# Substitutions in a minibinder against TnsA

The target is the TnsA endonuclease N-terminal region from Actinomycetes: MLLDFDPDVVALSAQPFWLRWHDGVRPRRHAPDFFVRRADGGGVVVDVRADDRIEPADAEAFAATAVACGQVGWLFRRVGVPDGVLVANVRWLARYRHPRCVGDGTLADRLVEVFAEPRSLFGGAAEVGDRIAVLPVLYHLLWCRRLVADLTGGLLGPSTAVGPAGWSR

The starting minibinder has 83 residues: GNVEVDLDFDIPVELIDLKQDGSRHVFTYETSLGYIWILIVSEDGVRFIIPIPDNPEDAFDATLDVDKDGDDYKVKITARRVN

Structure prediction before any mutation:
Amino acid sequence: MLLDFDPDVVALSAQPFWLRWHDGVRPRRHAPDFFVRRADGGGVVVDVRADDRIEPADAEAFAATAVACGQVGWLFRRVGVPDGVLVANVRWLARYRHPRCVGDGTLADRLVEVFAEPRSLFGGAAEVGDRIAVLPVLYHLLWCRRLVADLTGGLLGPSTAVGPAGWSR
Amino acid sequence: GNVEVDLDFDIPVELIDLKQDGSRHVFTYETSLGYIWILIVSEDGVRFIIPIPDNPEDAFDATLDVDKDGDDYKVKITARRVN
């Protein structure tokens, strides 16, 4: 699982960059699935692909990525897809990674207060305001780990329990 | 071999680090928006790393053109702001 890379993870980015290279025939590009920043400042680039789903072009992209990572002092890891639920949830939350989701911070402050104790995602959001306005902020807070939910036990949904940082252990 | 780099960007960038180890050159640029772009030139080719920003208004389209003549590399990188 992505969360098993290192308990000292301090940051996670989905599709952090394009790697571009020329393979001798044509220009190529690859965007790794994740970039993980460790507490010691180290970077880990992660691609998620099941062992039996690696086509030759994928293997070439992973090899090019591994070489580039080594050249800049990052680790590269290709991991299987042991938990499609986790990957789906992280990809969903990544849609809300933009800092502008927070706006002036009023909704975010309210959400942190409302979720000081664990409660359902829709239940807590409804106390703060209209769902269309509130949910993008809530998902952003989950992306940033200011609020937490279990990303492995099921797809994020209305009844998902959401709690304060450190709760979902 | 000789490495010639032509940067055609529509945003100011600063070379903030250059590491050289044998034939390998790792150029680290910082853009005026604060993003880090990395160009790697080595015997086995040229690689360019450009962040996909959290704010889509900061996104760039980039192209990488490489012309190798014997041991010499001519590398052109074009980057244009999408928005």
């Amino acid at each position: 699982m992505l969360l098993d890379f290192d308990p000292d993870v301090v940051a996670l980015s989905a599709q952090p960059f394009w790697l571009r290279w020329h393979d001798g025939v044509r220009p190529r590009r690859h965007a790794p699935d994740f970039f993980v920043r460790r507490a010691d400042g180290g970077g880990v680039v992660v691609d998620v692909r099941a062992d039996d789903r690696i086509e030759p072009a994928d293997a070439e992209a992973f090899a090019a990525t591994a070489v580039a990572c080594g050249q800049v002092g990052w680790l590269f890891r290709r991991v299987g897809v042991p938990d499609g639920v986790l990957v789906a949830n992280v990809r969903w939350l990544a849609r809300y990674r933009h800092p502008r989701c927070v706006g002036d911070g009023t909704l975010a402050d309210r959400l942190v207060e409302v979720f000081a104790e664990p409660r359902s995602l829709f239940g807590g959001a409804a106390e703060v305001g209209d769902r269309i306005a509130v949910l993008p902020v809530l998902y952003h807070l989950l992306w940033c780990r200011r609020l937490v939910a279990d990303l492995t036990g099921g797809l994020l949904g209305p009844s998902t329990a959401v709690g304060p940082a450190g709760w979902s252990r | 071999g000789n490495v010639e780099v032509d940067l055609d960007f529509d945003i100011p960038v600063e070379l903030i680090d250059l590491k050289q180890d044998g034939s390998r050159h790792v150029f680290t640029y910082e853009t005026s928006l604060g993003y880090i772009w990395i160009l790697i030139v080595s015997e086995d080719g040229v690689r360019f790393i450009i962040p996909i920003p959290d704010n889509p208004e900061d996104a760039f389209d980039a192209t990488l053109d490489v012309d190798k003549d014997g041991d010499d590399y001519k590398v052109k990188i074009t980057a244009r702001r999408v928005n």

The site combines a target strand, running through Trp18 and Arg20, with a helix bearing Val67, Ala68, Gln71 and Val72. The binder's fifth strand pairs with that strand while nearby side chains meet the helix. Every structure and outcome here is computed, not measured.

Each mutant is compared with the baseline, the best design so far.

## I38L

Binder Ile38, on the fourth strand, rests against target Trp74. Does leucine raise, lower or preserve affinity?

Predicted affinity is about the same. Leu38 also meets Trp74, so either hydrophobic shape seems to serve. The baseline keeps isoleucine.

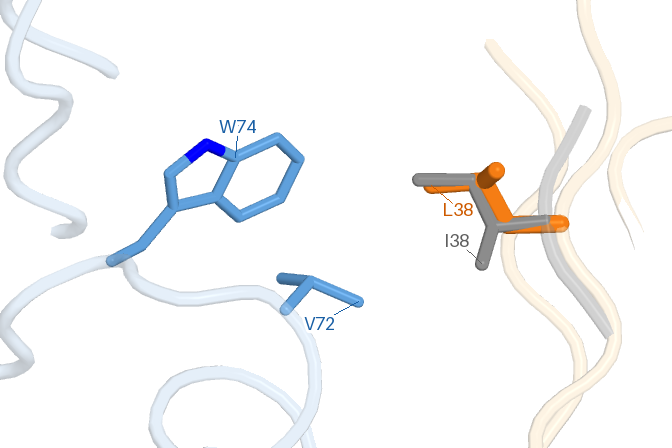
I38L beside target Val72 and Trp74, with the old side chain gray, the new one orange and target residues blue. Each close-up shows one of several predicted models, with close polar atoms joined by dashes; the text follows the consensus of the predictions, so the two can differ.

## I52E

Binder Ile52, in a loop, lies against target residues Gln15 through Trp18, and its backbone hydrogen-bonds to Pro16 and Arg97. Does glutamate make the binder less sticky?

Yes, by prediction. No reliable pose emerges, perhaps because a charge suits this largely nonpolar patch poorly.

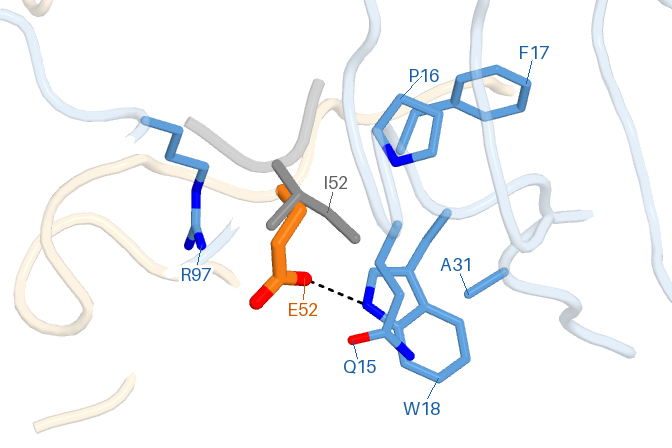
I52E with target Gln15 through Trp18 and Arg97.

## I40H

Binder Ile40, on the fourth strand, contacts target Ala68, Gln71 and Val72. How does histidine affect the bound state?

The modelled complex is destabilised, and its geometry becomes uncertain. A polar ring probably fits the helix less well than isoleucine.

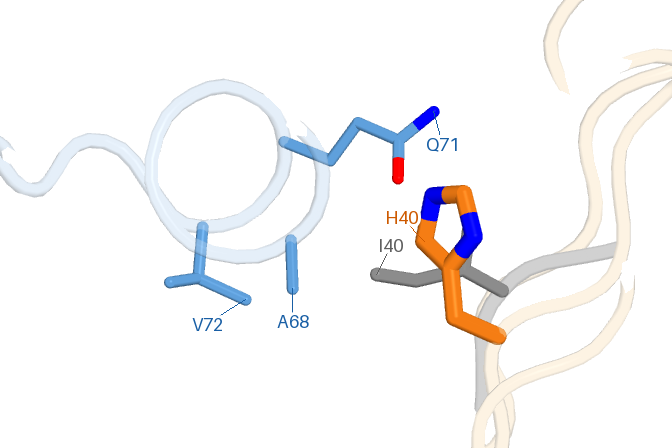
I40H with target Ala68, Gln71 and Val72.

## R24K

Binder Arg24, on the third strand, leans on target Gln71. Does the lysine mutant bind more tightly?

No, about as tightly in the prediction. Lysine preserves both the charge and the contact, which may explain the tie. Arginine stays.

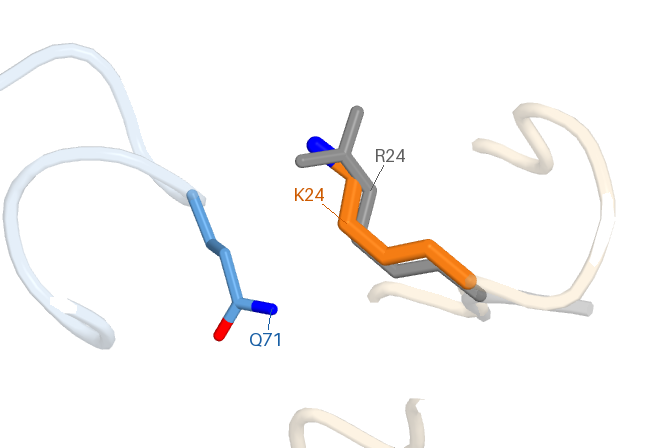
R24K beside target Gln71.

## I52Q

Glutamine replaces binder Ile52, which covers target Gln15 through Trp18. Does affinity rise, fall or hold?

It is predicted to fall, and the binder cannot be placed reliably. Glutamine is neutral, so charge alone seems not to explain this position's sensitivity.

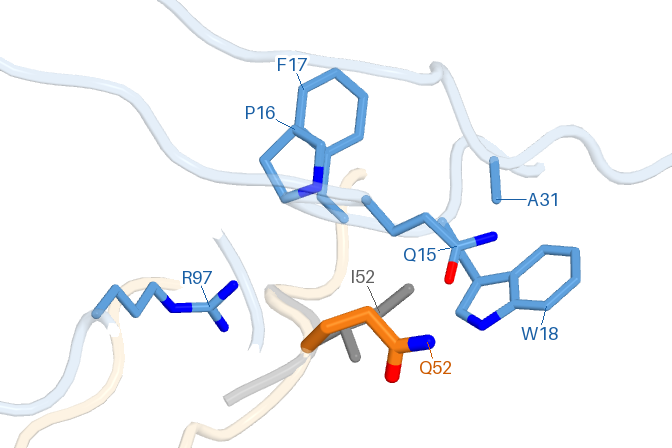
I52Q with target Gln15 through Trp18 and Arg97.

## P51I

Binder Pro51, on the fifth strand, only grazes target Pro16 and Phe17. Is the binder less sticky with isoleucine?

Yes, it is expected to be, and no dependable pose results. Proline's rigid ring may help position its neighbour Ile52.

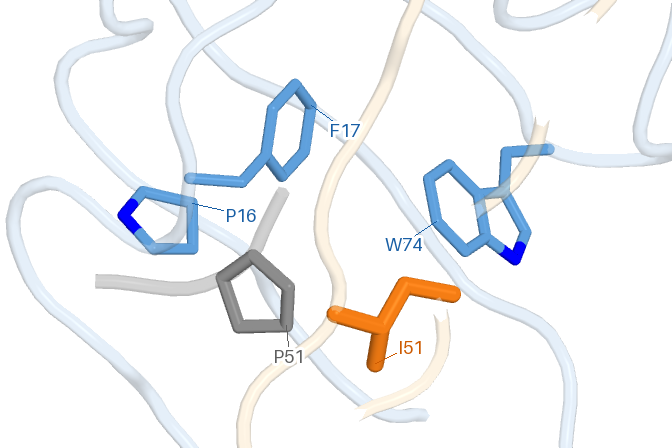
P51I laid onto the earlier design's pose, near target Pro16, Phe17 and Trp74.

## P56D

Binder Pro56 sits in a loop without lasting target contact. What does aspartate do to the bound state?

The computed stability is essentially unaltered. Asp56 does not engage the target either, which probably explains the tolerance. Proline stays.

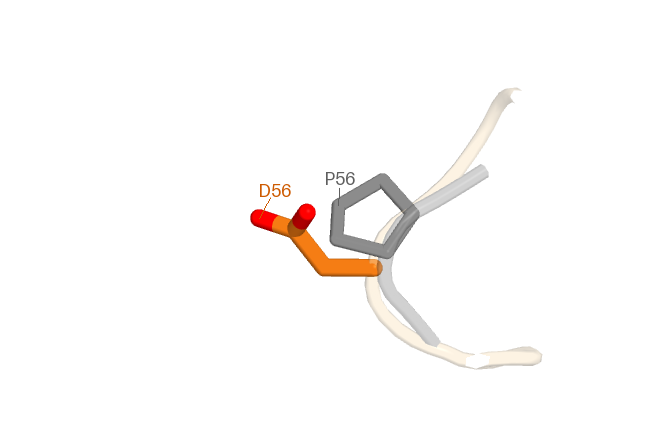
P56D, with the old binder laid onto the new pose and no target residue close enough to draw.

## I52V

Valine shortens binder Ile52, the residue against target Gln15 through Trp18, by one carbon. Is binding tighter?

No, it is predicted to be looser, with an uncertain pose. Being hydrophobic is apparently not enough, and the patch may need isoleucine's full size and shape.

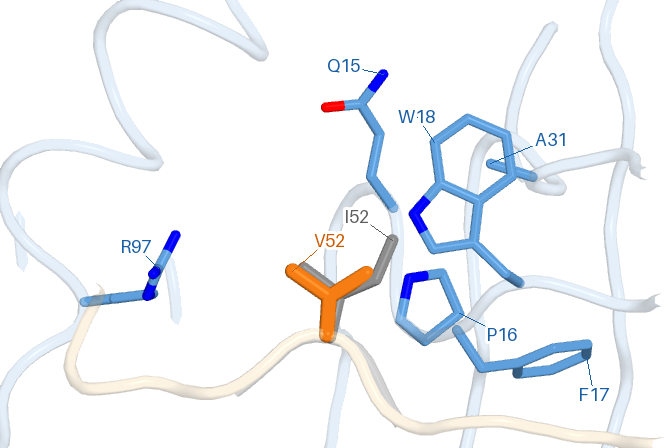
I52V with target Gln15 through Trp18 and Arg97.

## F48L

Binder Phe48, on the fifth strand, shares a backbone hydrogen bond with target Arg20. Is leucine enhancing, reducing or neutral for affinity?

It enhances predicted affinity, and F48L joins the baseline. Leu48 makes the same backbone bond, so the contacts do not explain the gain.

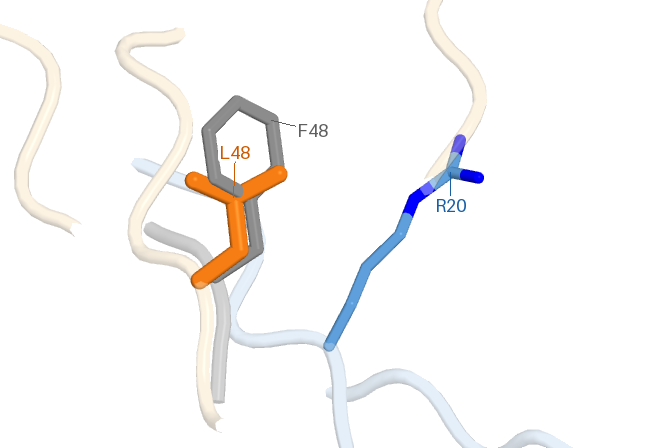
F48L beside target Arg20.

## I40V

Valine trims binder Ile40 where it meets target Ala68, Gln71 and Val72. Does the binder lose stickiness?

Yes, the predicted loss is large, and no trustworthy pose remains. The shorter side chain may leave a gap against the helix.

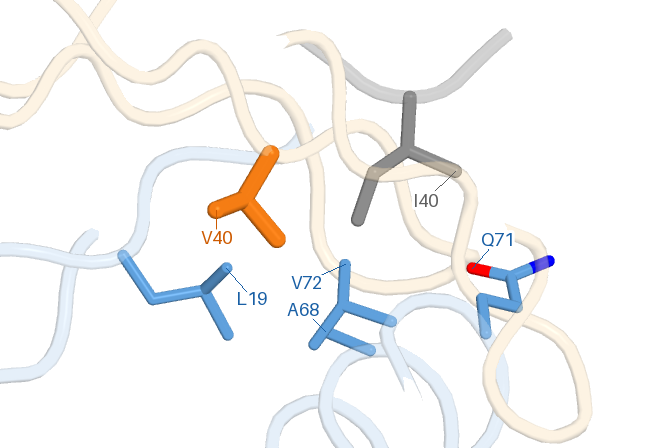
I40V laid onto the earlier design's pose, with target Leu19, Ala68, Gln71 and Val72.

## I40R

Arginine puts a long, charged side chain where binder Ile40 touches the target helix. How does the bound state respond?

It is strongly destabilised in the model, with no convincing placement. Together with histidine and valine, this suggests a need for a closely fitting nonpolar residue.

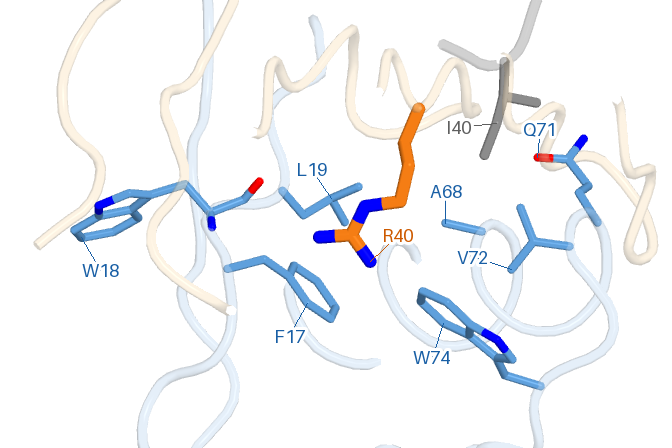
I40R laid onto the earlier design's pose, with target residues including Leu19, Ala68, Gln71 and Val72.

## R47F

Binder Arg47, on the fifth strand, touches target Val67 and Ala68. Does the phenylalanine mutant bind more tightly than the baseline?

Yes, far more tightly by prediction, and R47F is carried forward. Phe47 keeps those contacts and adds target Leu19, Trp21 and Ala64, while binder Asp44 gains a hydrogen bond to target Gln71. The ring likely fills a hydrophobic pocket between strand and helix that suited a charged group poorly.

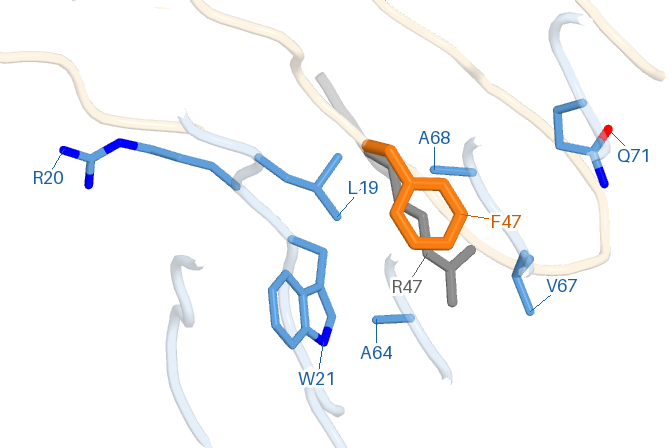
R47F among target residues including Leu19, Trp21, Ala64, Val67 and Ala68.

## F47L

Leucine replaces binder Phe47, which bridges the target's strand and helix. Does affinity improve, decline or hold?

Computed affinity declines sharply. Leu47 still reaches target Leu19, Trp21, Val67 and Ala68, but not Ala64. Binder Asp44 loses its bond to target Gln71 and binder Ile49 its contact with target Trp74, although binder Ile38 picks up target Val72. Leucine probably underfills the pocket.

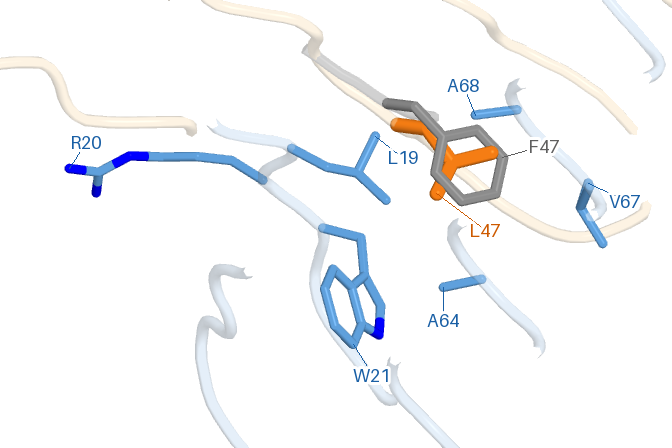
F47L among target residues including Leu19, Trp21, Ala64, Val67 and Ala68.

## R24L

In the current baseline, binder Arg24 touches target Gln71 and hydrogen-bonds to its backbone. Is the leucine mutant less sticky?

No, it is modelled as about equally sticky. Leu24 keeps the contact without the bond, suggesting that the bond adds little. Arginine remains.

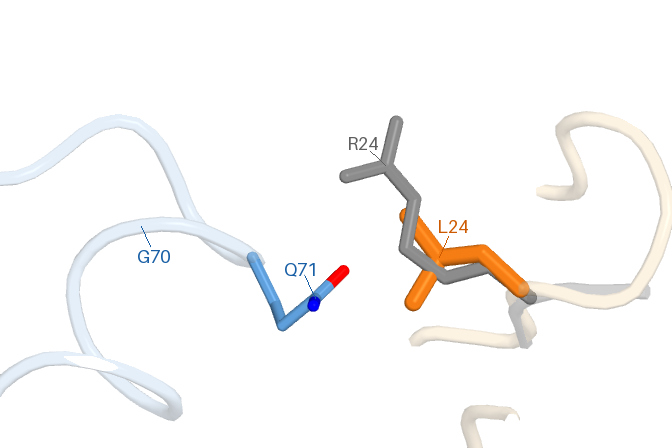
R24L beside target Gly70 and Gln71.

## P51I with Phe47 and Leu48

Binder Pro51 still just brushes target Pro16 and Phe17. How does isoleucine affect the bound state in this background?

The predicted complex is destabilised. Ile51 makes the same faint contacts, but binder Ile49 loses touch with target Trp74, again suggesting that proline shapes the local backbone.

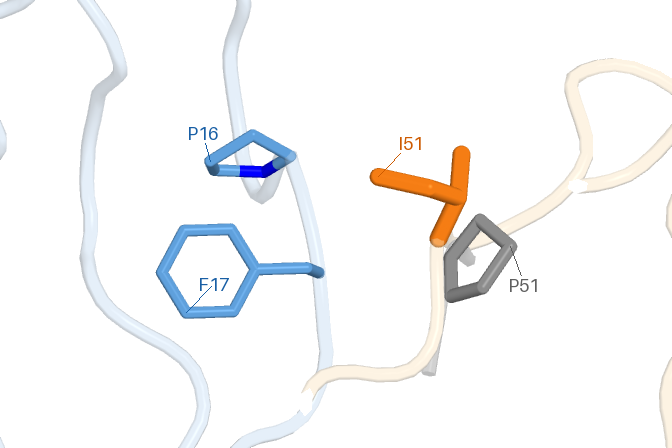
P51I beside target Pro16 and Phe17.

## L48M

Binder Leu48 pairs with target Arg20 through the backbone. Does methionine tighten binding?

No, predicted binding is about as tight. Met48 keeps the hydrogen bond, and its similarly sized side chain seems an equal substitute. Leucine stays.

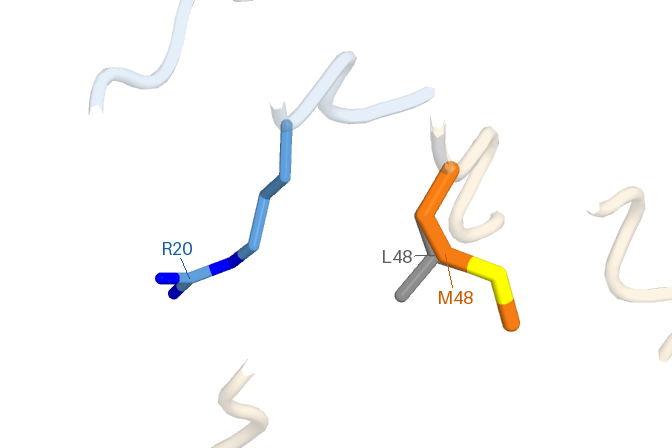
L48M beside target Arg20.

## I50Q

Binder Ile50, on the fifth strand, pairs with the backbone of target Trp18 and rests against Arg20. Does glutamine raise, lower or preserve affinity?

It raises predicted affinity, and I50Q enters the baseline. Gln50 keeps the backbone bond, lies against Trp18 and hydrogen-bonds to Arg20, which binder Leu48 now also presses against. An amide can accept a hydrogen bond from arginine, which probably makes it the better neighbour.

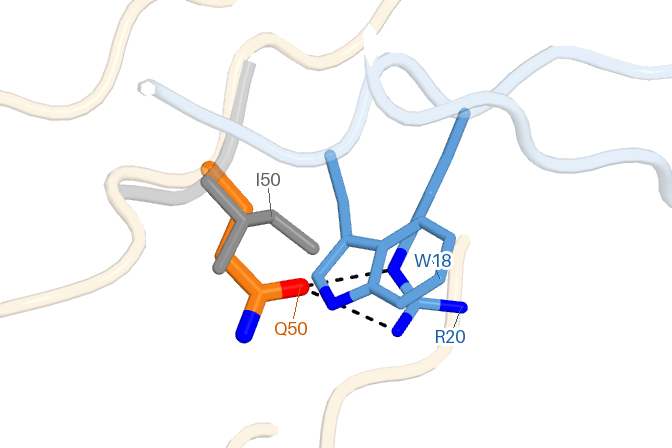
I50Q with target Trp18 and Arg20.

## L64I

Binder Leu64, on the sixth strand, skims target Arg20 and Trp21. What does isoleucine do to the bound state?

Its modelled stability is essentially unchanged. Ile64 is just as peripheral, so branching likely matters little here. Leucine is kept.

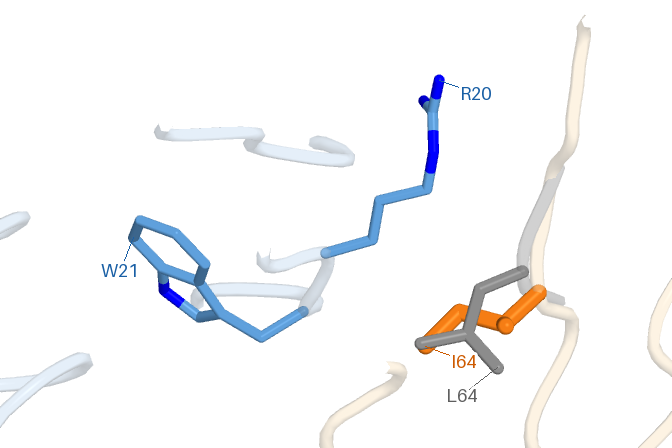
L64I near target Arg20 and Trp21.

## The resulting design

The best design combines R47F, F48L and I50Q, and is predicted to bind far better than the start: GNVEVDLDFDIPVELIDLKQDGSRHVFTYETSLGYIWILIVSEDGVFLIQPIPDNPEDAFDATLDVDKDGDDYKVKITARRVN

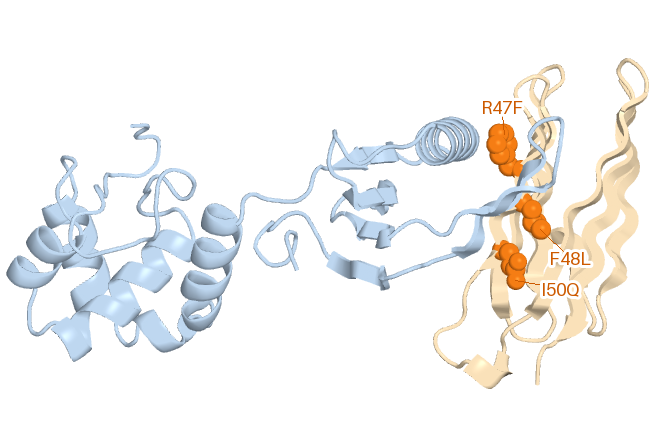
The whole final complex, with the target pale blue, the binder pale orange and side chains that differ from the start as orange spheres.

## What this target wants

The predictions favor a binder whose backbone pairs with target Arg20, Trp18 and Pro16, here through binder positions 48, 50 and 52. Around that pairing they favor closely fitted hydrophobic side chains on the binder: phenylalanine at 47 between the target's strand and helix, isoleucine at 40 against the helix, and isoleucine at 52 over target Gln15 through Trp18.

Beside target Arg20, they prefer glutamine to isoleucine at binder position 50, and leucine to phenylalanine at 48, where methionine does about as well as leucine. Binder positions 24, 38, 56 and 64 tolerate the substitutions tried.

They argue against shrinking binder residues 40, 47 or 52, putting polar or charged groups at those positions, or exchanging binder Pro51 for isoleucine, even though that proline hardly touches the target.